Scientist: What sort of surface does this binder cover? The target is a flavodoxin-like domain-containing protein from Halobacillus.

Target sequence: MKTIIIYATKHGSTEKAVQLLKEQLASEVEIVNVKNVRGVDLEEYDHVILGGPIYMGRLHKKILAYVYNHLDTLLQKRVGLFICAGVEDLFVQEEELEEAFPYELYVHAVVKEVFGYEFDFRKLSAFEKMTLRARGIEGSVSKLSPPVIKQFAHTIEG

Starting binder, a 65-residue minibinder: SREERERILRIARKLARQYWELNGMPMDEDDLEYLDDEDSKEEVNLEDYTPEEILAYFVFLLRNI

Computed backbone of the complex, before any changes:
């Protein structure tokens, strides 16, 4: 069994989440940043996992472009979908997850989850710092969800 | 509604892009990919908003980071 994880990242949270996910998968795993996805042949993989952070209210355009360009192939594969997002309200989490992907792919996916989020406050831009301070946030956050990631891995391989 | 949230987000992204440009903030390819709203035809100008309104849009925009 071969699994490919195609991901976007902004502040490093998604890279950490993807490494945790790889550690839970029994299959042979290839991890590809969507910026380097050219030349990947999806026919080589049994499982396809796609995801990234919600940033500026959206998933990275390159993930969405990849999905639209390969939708017919993805609908023939066992697909898992994820987002990295920090919103605590479960209803909002589910809305963001469902809205992040084309609906046809969302329905097709055998597992779809919110992995949580993580960032180093000191590495944020002045814009991001100012805005987070207005929300009362002045420090780094580490709230990735290893149990959710583990269950996601179990579900896609089961 | 989803349509209303998407409209608010489009406005927020345009304001954020103008704010970055006004303040000389560096913008890499990823920043442009996230901030560019090529489907939006709204005329949004930073000068037409109060500082309080602008901040509220930015808080909504960055509820996820």
């Amino acid at each position: 069994m071969k699994t490919i994880i195609i991901y976007a990242t902004k502040h490093g949270s998604t890279e950490k989440a993807v490494q945790l996910l790889k550690e839970q998968l029994a299959s042979e795993v290839e991890i590809v940043n969507v910026k380097n996805v050219r030349g990947v042949d999806l026919e080589e993989y049994d499982h396809v996992i796609l995801g990234g952070p919600i940033y500026m209210g959206r998933l990275h355009k390159k993930i969405l472009a990849y999905v639209y360009n390969h939708l017919d192939t993805l609908l023939q594969k066992r697909v898992g979908l994820f987002i990295c997002a920090g919103v605590e309200d479960l209803f909002v989490q589910e809305e963001e997850l469902e809205e992040a992907f084309p609906y046809e792919l969302y329905v097709h996916a055998v597992v779809k989850e919110v992995f949580g989020y993580e960032f180093d406050f000191r590495k944020l831009s002045a814009f991001e710092k100012m805005t987070l301070r207005a929300r009362g946030i002045e420090g780094s956050v580490s709230k990735l969800s290893p149990p959710v990631i583990k269950q996601f891995a179990h579900t896609i391989e089961g | 509604s989803r349509e209303e949230r998407e409209r608010i987000l489009r406005i927020a992204r345009k304001l954020a892009r103008q704010y970055w440009e006004l303040n000389g903030m560096p913008m890499d390819e990823d920043d442009l990919e996230y901030l560019d709203d090529e489907d939006s035809k709204e005329e949004v100008n930073l000068e037409d908003y109060t500082p309080e309104e602008i901040l509220a849009y930015f808080v909504f925009l960055l509820r996820n980071i």

Colleague: It covers loops and neighbouring helices, where the target's nonpolar Met56 and Phe127 lie among charged residues such as Arg58, Glu96 and Glu99. All structures and outcomes here are computed, not measured.

Scientist: Take each design against the best so far. Would L61F, in the binder's third helix, strengthen its grip?

Colleague: No, the predicted grip is far weaker. Leu61 rests against the target's Met56, whereas with phenylalanine the binder cannot be placed reliably. The ring may be too bulky there.

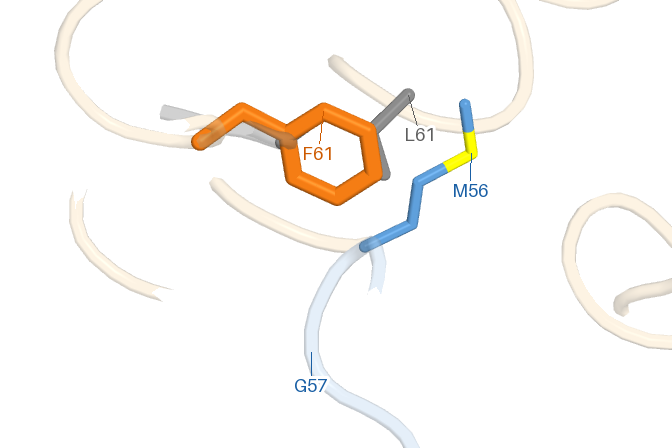
L61F beside the target's Met56 and Gly57, with the old side chain gray, the new one orange and target residues blue. The close-ups each come from a single predicted structure, whose polar contacts are dashed; the text follows the consensus of the predictions, so the two can differ.

Scientist: How does E38L, in a binder loop, alter recognition?

Colleague: Predicted recognition worsens sharply. Glu38 has no lasting target contact, so no lost interaction explains why the binding position becomes uncertain. Perhaps the loop needs a polar residue.

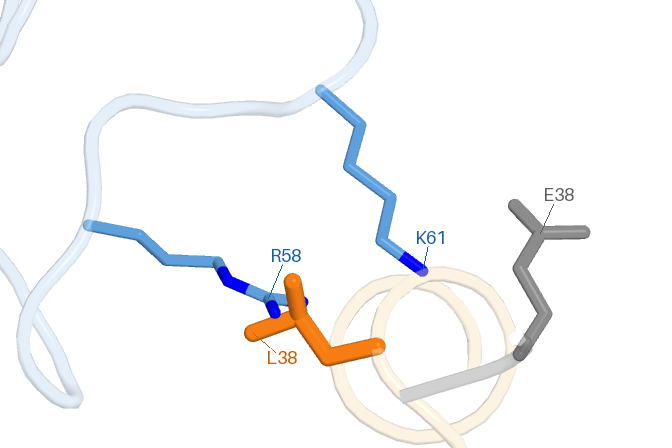
E38L, overlaid on the earlier pose, with the target's Arg58 and Lys61.

Scientist: How would you describe the impact of R5Q, R13K and A16P, all in the first helix?

Colleague: Strongly negative, by prediction. Beforehand, Arg5 pairs with the target's Glu99, Arg13 hydrogen-bonds to the backbone of its Met56 and Gly57, and Ala16 touches its Phe127. Afterwards, no dependable arrangement emerges. Proline could disrupt the helix, but any of these edits may contribute.

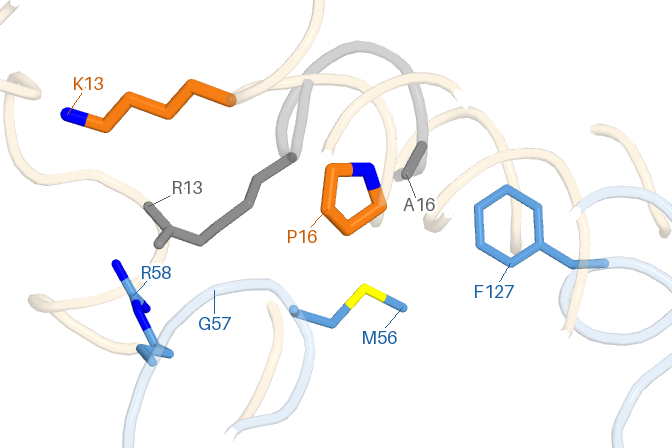
R13K and A16P, overlaid on the earlier pose, with the target's Met56, Gly57, Arg58 and Phe127.

Scientist: Would N64D, in the binder's tail, tighten its hold?

Colleague: Yes, predicted binding strengthens, making this the best design so far. Like asparagine, aspartate nestles against the target's Ile54 and Ala85 and hydrogen-bonds to the backbone of Gly86 and Val87. Yet it trades a hydrogen bond to the target's Glu96 for a nearby like charge, and binder Arg13 loses its bond to Gly57. The contacts don't explain the gain, though a carboxylate may suit those backbone amides better.

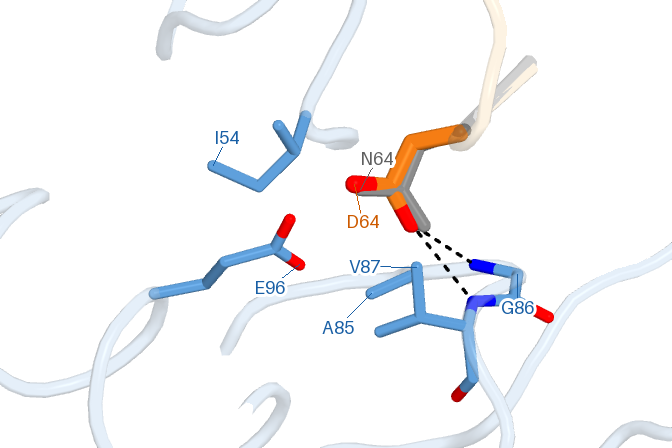
N64D among the target's Ile54, Ala85, Gly86, Val87 and Glu96.

Scientist: With Asp64 kept, what do R5H, D37Q and D64F do to recognition?

Colleague: It worsens in the prediction. The first two edits remove salt bridges to the target, from Arg5 to Glu95 and Glu99 and from loop residue Asp37 to Arg58. Phe64 leans on the target's Val87, Val92 and Glu96, but its ring cannot reproduce aspartate's hydrogen bonds. These losses can't be weighed separately.

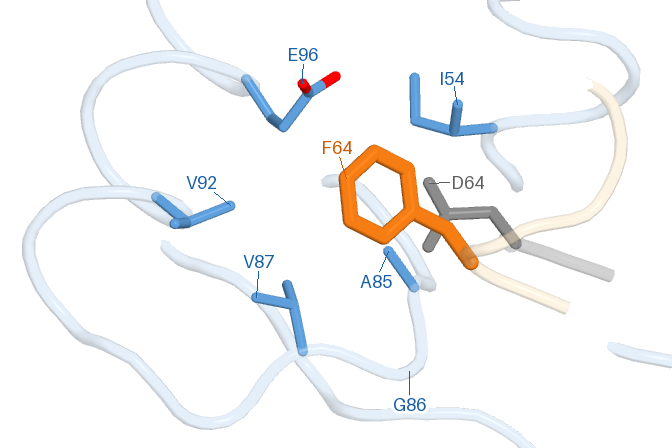
D64F with the target's Ile54, Ala85, Gly86, Val87, Val92 and Glu96.

Scientist: What is the impact of W20S, E47S and V59S?

Colleague: Positive, most likely, and this becomes the best design so far on predicted binding. In the first helix, Ser20 only grazes the target's Phe127, which tryptophan lay against. Loop position 47 stays off the interface, and third-helix Ser59 meets the target's Arg135 as valine did. Binder Asp64 gains a backbone-to-backbone hydrogen bond with Gly86, which may help, but no single edit can be credited.

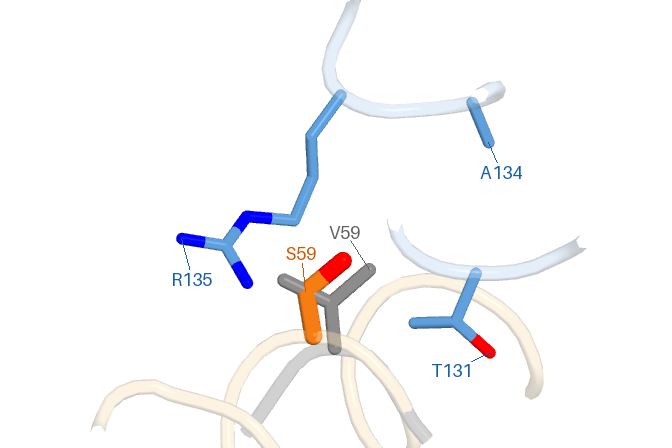
V59S near the target's Thr131, Ala134 and Arg135.

Scientist: Carrying those serines forward, would E33L, L62F and R63A strengthen the grip?

Colleague: No, the modelled grip weakens greatly. Second-helix Leu33 settles against the target's His60 and Lys62, which glutamate only brushed. Third-helix Phe62 keeps leucine's partners and adds Met56. But Ala63, in the tail, gives up arginine's salt bridge with the target's Glu96, and elsewhere binder Tyr19 and Phe58 leave Met130, while Asp28 loses Lys10. The added nonpolar contact apparently doesn't compensate.

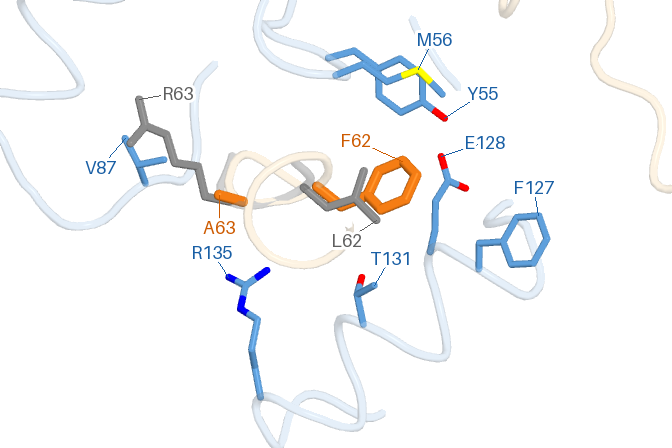
L62F and R63A with the target's Tyr55, Met56, Val87, Phe127, Glu128, Thr131 and Arg135.

Scientist: How does S40D change recognition?

Colleague: Predicted recognition is essentially unchanged, and the edit isn't kept. Neither serine nor aspartate in this binder loop steadily touches the target, so the charge presumably has nothing to engage.

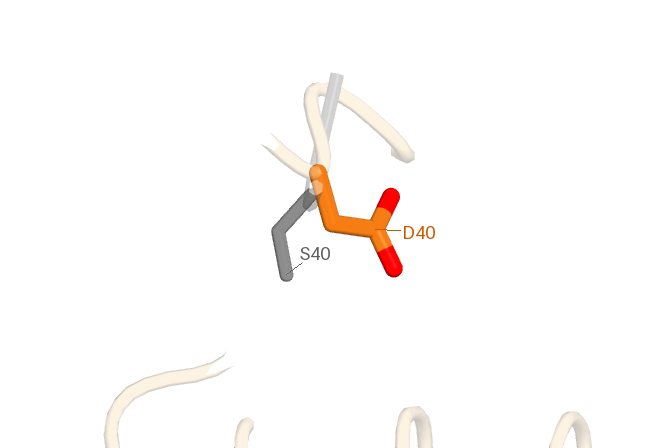
S40D, with no target residue near enough to draw.

Scientist: How would you describe the effect of M25K, L61Y and R63H?

Colleague: Very negative, the prediction says, with the binder's placement left uncertain. The edits replace loop residue Met25 against the target's Ala126 and Phe127, Leu61 against its Met56, and Arg63 paired with its Glu96. A ring at 61 echoes L61F, but charging a nonpolar contact or losing the salt bridge could also hurt.

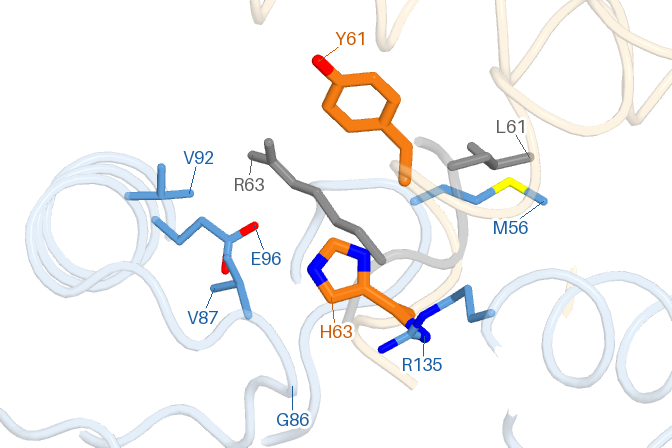
R63H and L61Y with the target's Met56, Gly86, Val87, Val92, Glu96 and Arg135.

Scientist: Would R2L, F58M and L61I give a firmer hold?

Colleague: No, the computed hold is weaker. First-helix Leu2 still touches the target's Glu99, and third-helix Met58 still meets its Phe127 and Met130. Ile61 stays on Met56 and adds a backbone hydrogen bond to it. Binder Arg5 loses its salt bridge to Glu95, but with so much preserved, the cause is unclear.

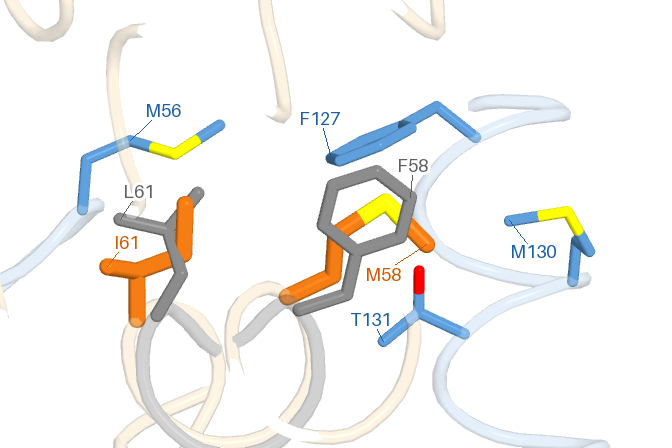
F58M and L61I with the target's Met56, Phe127, Met130 and Thr131.

Scientist: How do R5Y, L62G and R63L alter recognition?

Colleague: It is predicted to worsen greatly. Tyr5 and Leu63 forfeit the arginines' salt bridges to the target's Glu95, Glu99 and Glu96. Leu62 sits among the target's Tyr55, Phe127, Glu128 and Thr131, and glycine holds none of them. Charge pairing and packing go together, so both probably contribute.

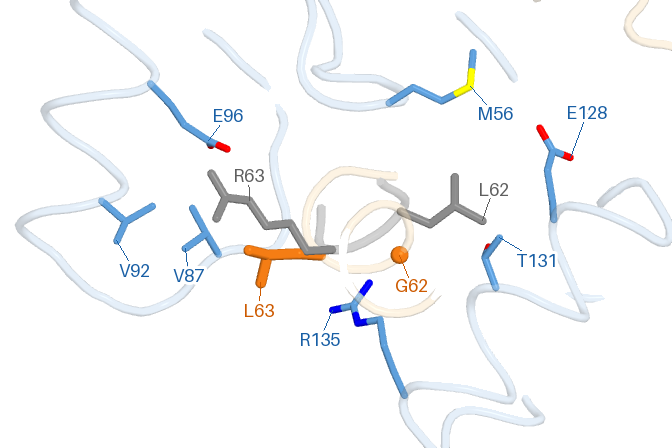
L62G and R63L with the target's Met56, Val87, Val92, Glu96, Glu128, Thr131 and Arg135.

Scientist: And the impact of E33I?

Colleague: Most likely a large loss of predicted binding. Glu33 skims the target's Arg58, His60, Lys61 and Lys62. Isoleucine lies against Lys61, while binder Asp30 loses its hydrogen bond to His60. Since the Leu33 design also fell, this basic patch may favor an acidic neighbour even without close contact.

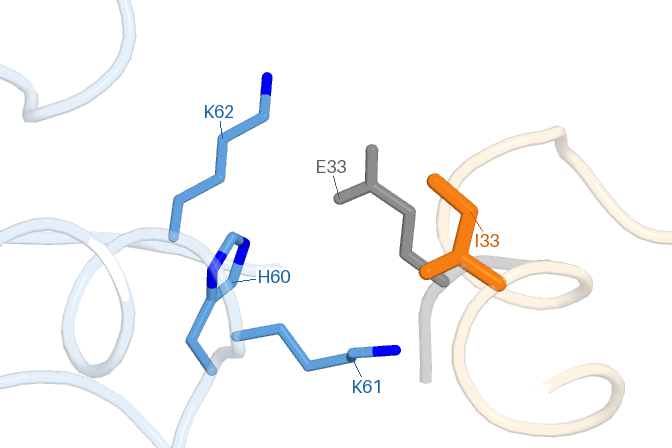
E33I beside the target's His60, Lys61 and Lys62.

Scientist: Would D64E strengthen the grip?

Colleague: No, it is expected to weaken it greatly. Glutamate keeps the charge and the hydrogen bonds to the target's Gly86 and Val87, but rests on Val87 instead of Ala85, and binder Asp30 loses its bond to His60. These changes look small for such a drop; the longer side chain may fit poorly.

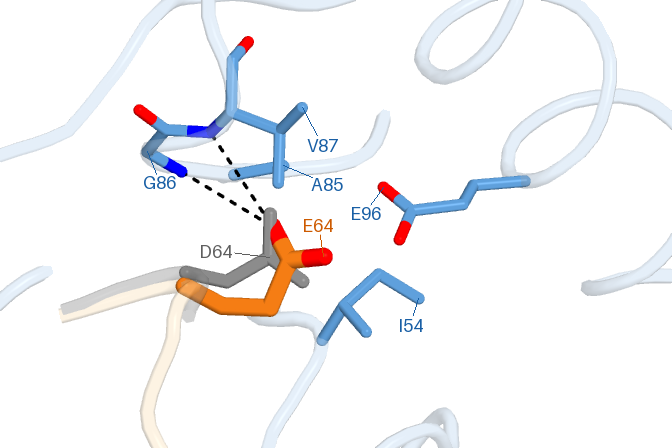
D64E among the target's Ile54, Ala85, Gly86, Val87 and Glu96.

Scientist: What does L55I, in the third helix, do to recognition?

Colleague: Predicted recognition stays about the same, so Leu55 remains. Both side chains lie against the target's Ala134, a contact that seems indifferent to their branching.

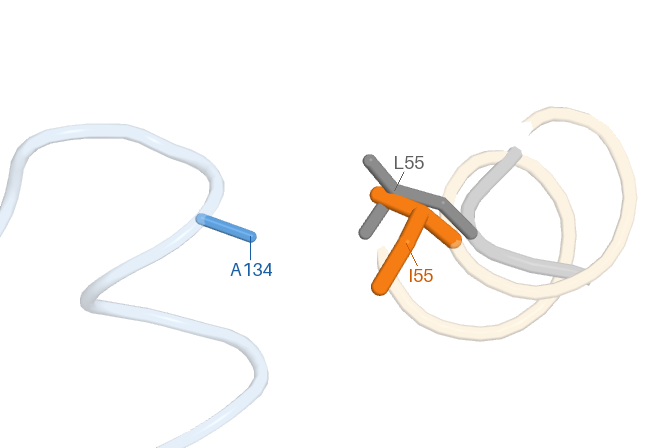
L55I next to the target's Ala134.

Scientist: How would you describe the impact of A16Y, Y19F and D64Y?

Colleague: Heavily negative, as modelled. In the first helix, Tyr16 reaches the target's Met56 as well as Phe127, while Phe19 loses tyrosine's contact with Met130. Tyr64 touches the target's Ile54, Gly57, Val87 and Glu96 but drops the hydrogen bonds to Gly86 and Val87. That fits a preference for a short polar residue at 64, though the edits aren't separated.

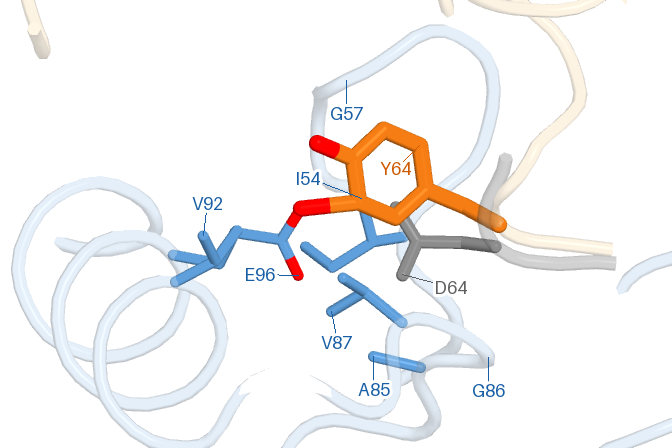
D64Y with the target's Ile54, Gly57, Ala85, Gly86, Val87, Val92 and Glu96.

Scientist: Would E6R, S20M and L55I strengthen the grip?

Colleague: Yes, predicted binding strengthens, and these edits are kept. First-helix Glu6 has no steady partner, whereas Arg6 forms a salt bridge with the target's Glu99. Met20 restores close contact with its Phe127, and Ile55 stays on Ala134. Binder Arg2 also gains a salt bridge to Glu98. L55I alone changes little, so the other two edits probably account for the gain.

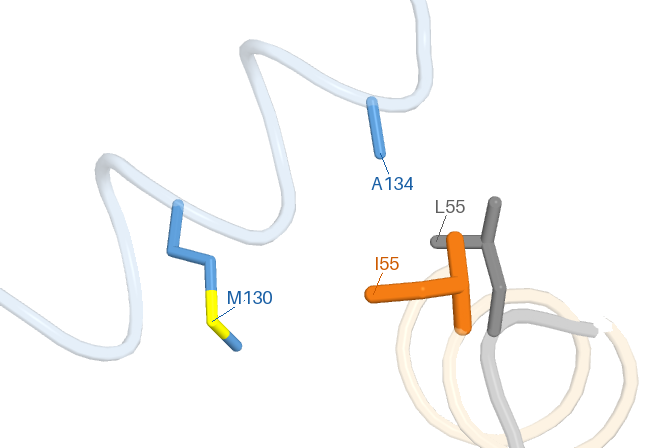
L55I with the target's Met130 and Ala134.

Scientist: Which design is best overall?

Colleague: That one, carrying E6R, W20M, E47S, L55I, V59S and N64D. Its predicted binding is far better than the starting binder's, and its interface is modelled with confidence.

Final binder: SREERRRILRIARKLARQYMELNGMPMDEDDLEYLDDEDSKEEVNLSDYTPEEIIAYFSFLLRDI

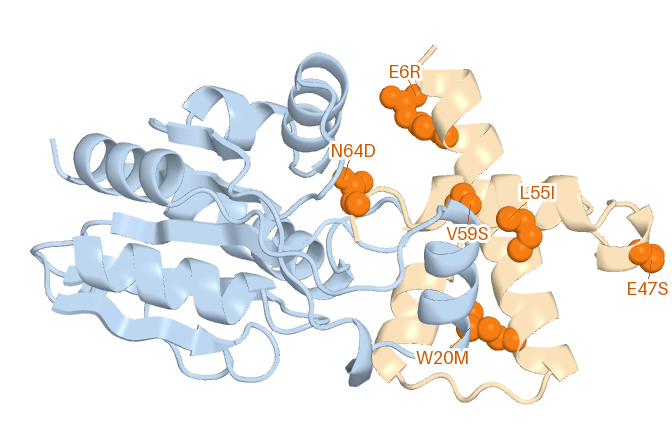
The final complex, with the target pale blue, the binder pale orange and side chains that differ from the start as orange spheres.

Scientist: So what does this target want from a binder?

Colleague: The predictions favor arginines at binder positions 2, 5, 6 and 63, facing the target's Glu95, Glu96, Glu98 and Glu99. They favor acidic residues at 28, 30, 31, 33, 36 and 37, toward its basic side. Leu61 and Leu62 cover the target's Met56 and its surroundings, with Ala16, Tyr19, Met20, Met25 and Phe58 around its Phe127, though much of this rests on combined edits. Position 64 does best as a short aspartate bonded to the backbone of the target's Gly86 and Val87.

They disfavor phenylalanine at 61, glutamate at 64, isoleucine at 33 and leucine at 38, each costly alone. Less certainly, they argue against rings at 64, proline at 16, glycine at 62, and giving up the salt bridges of Arg5 and Arg63.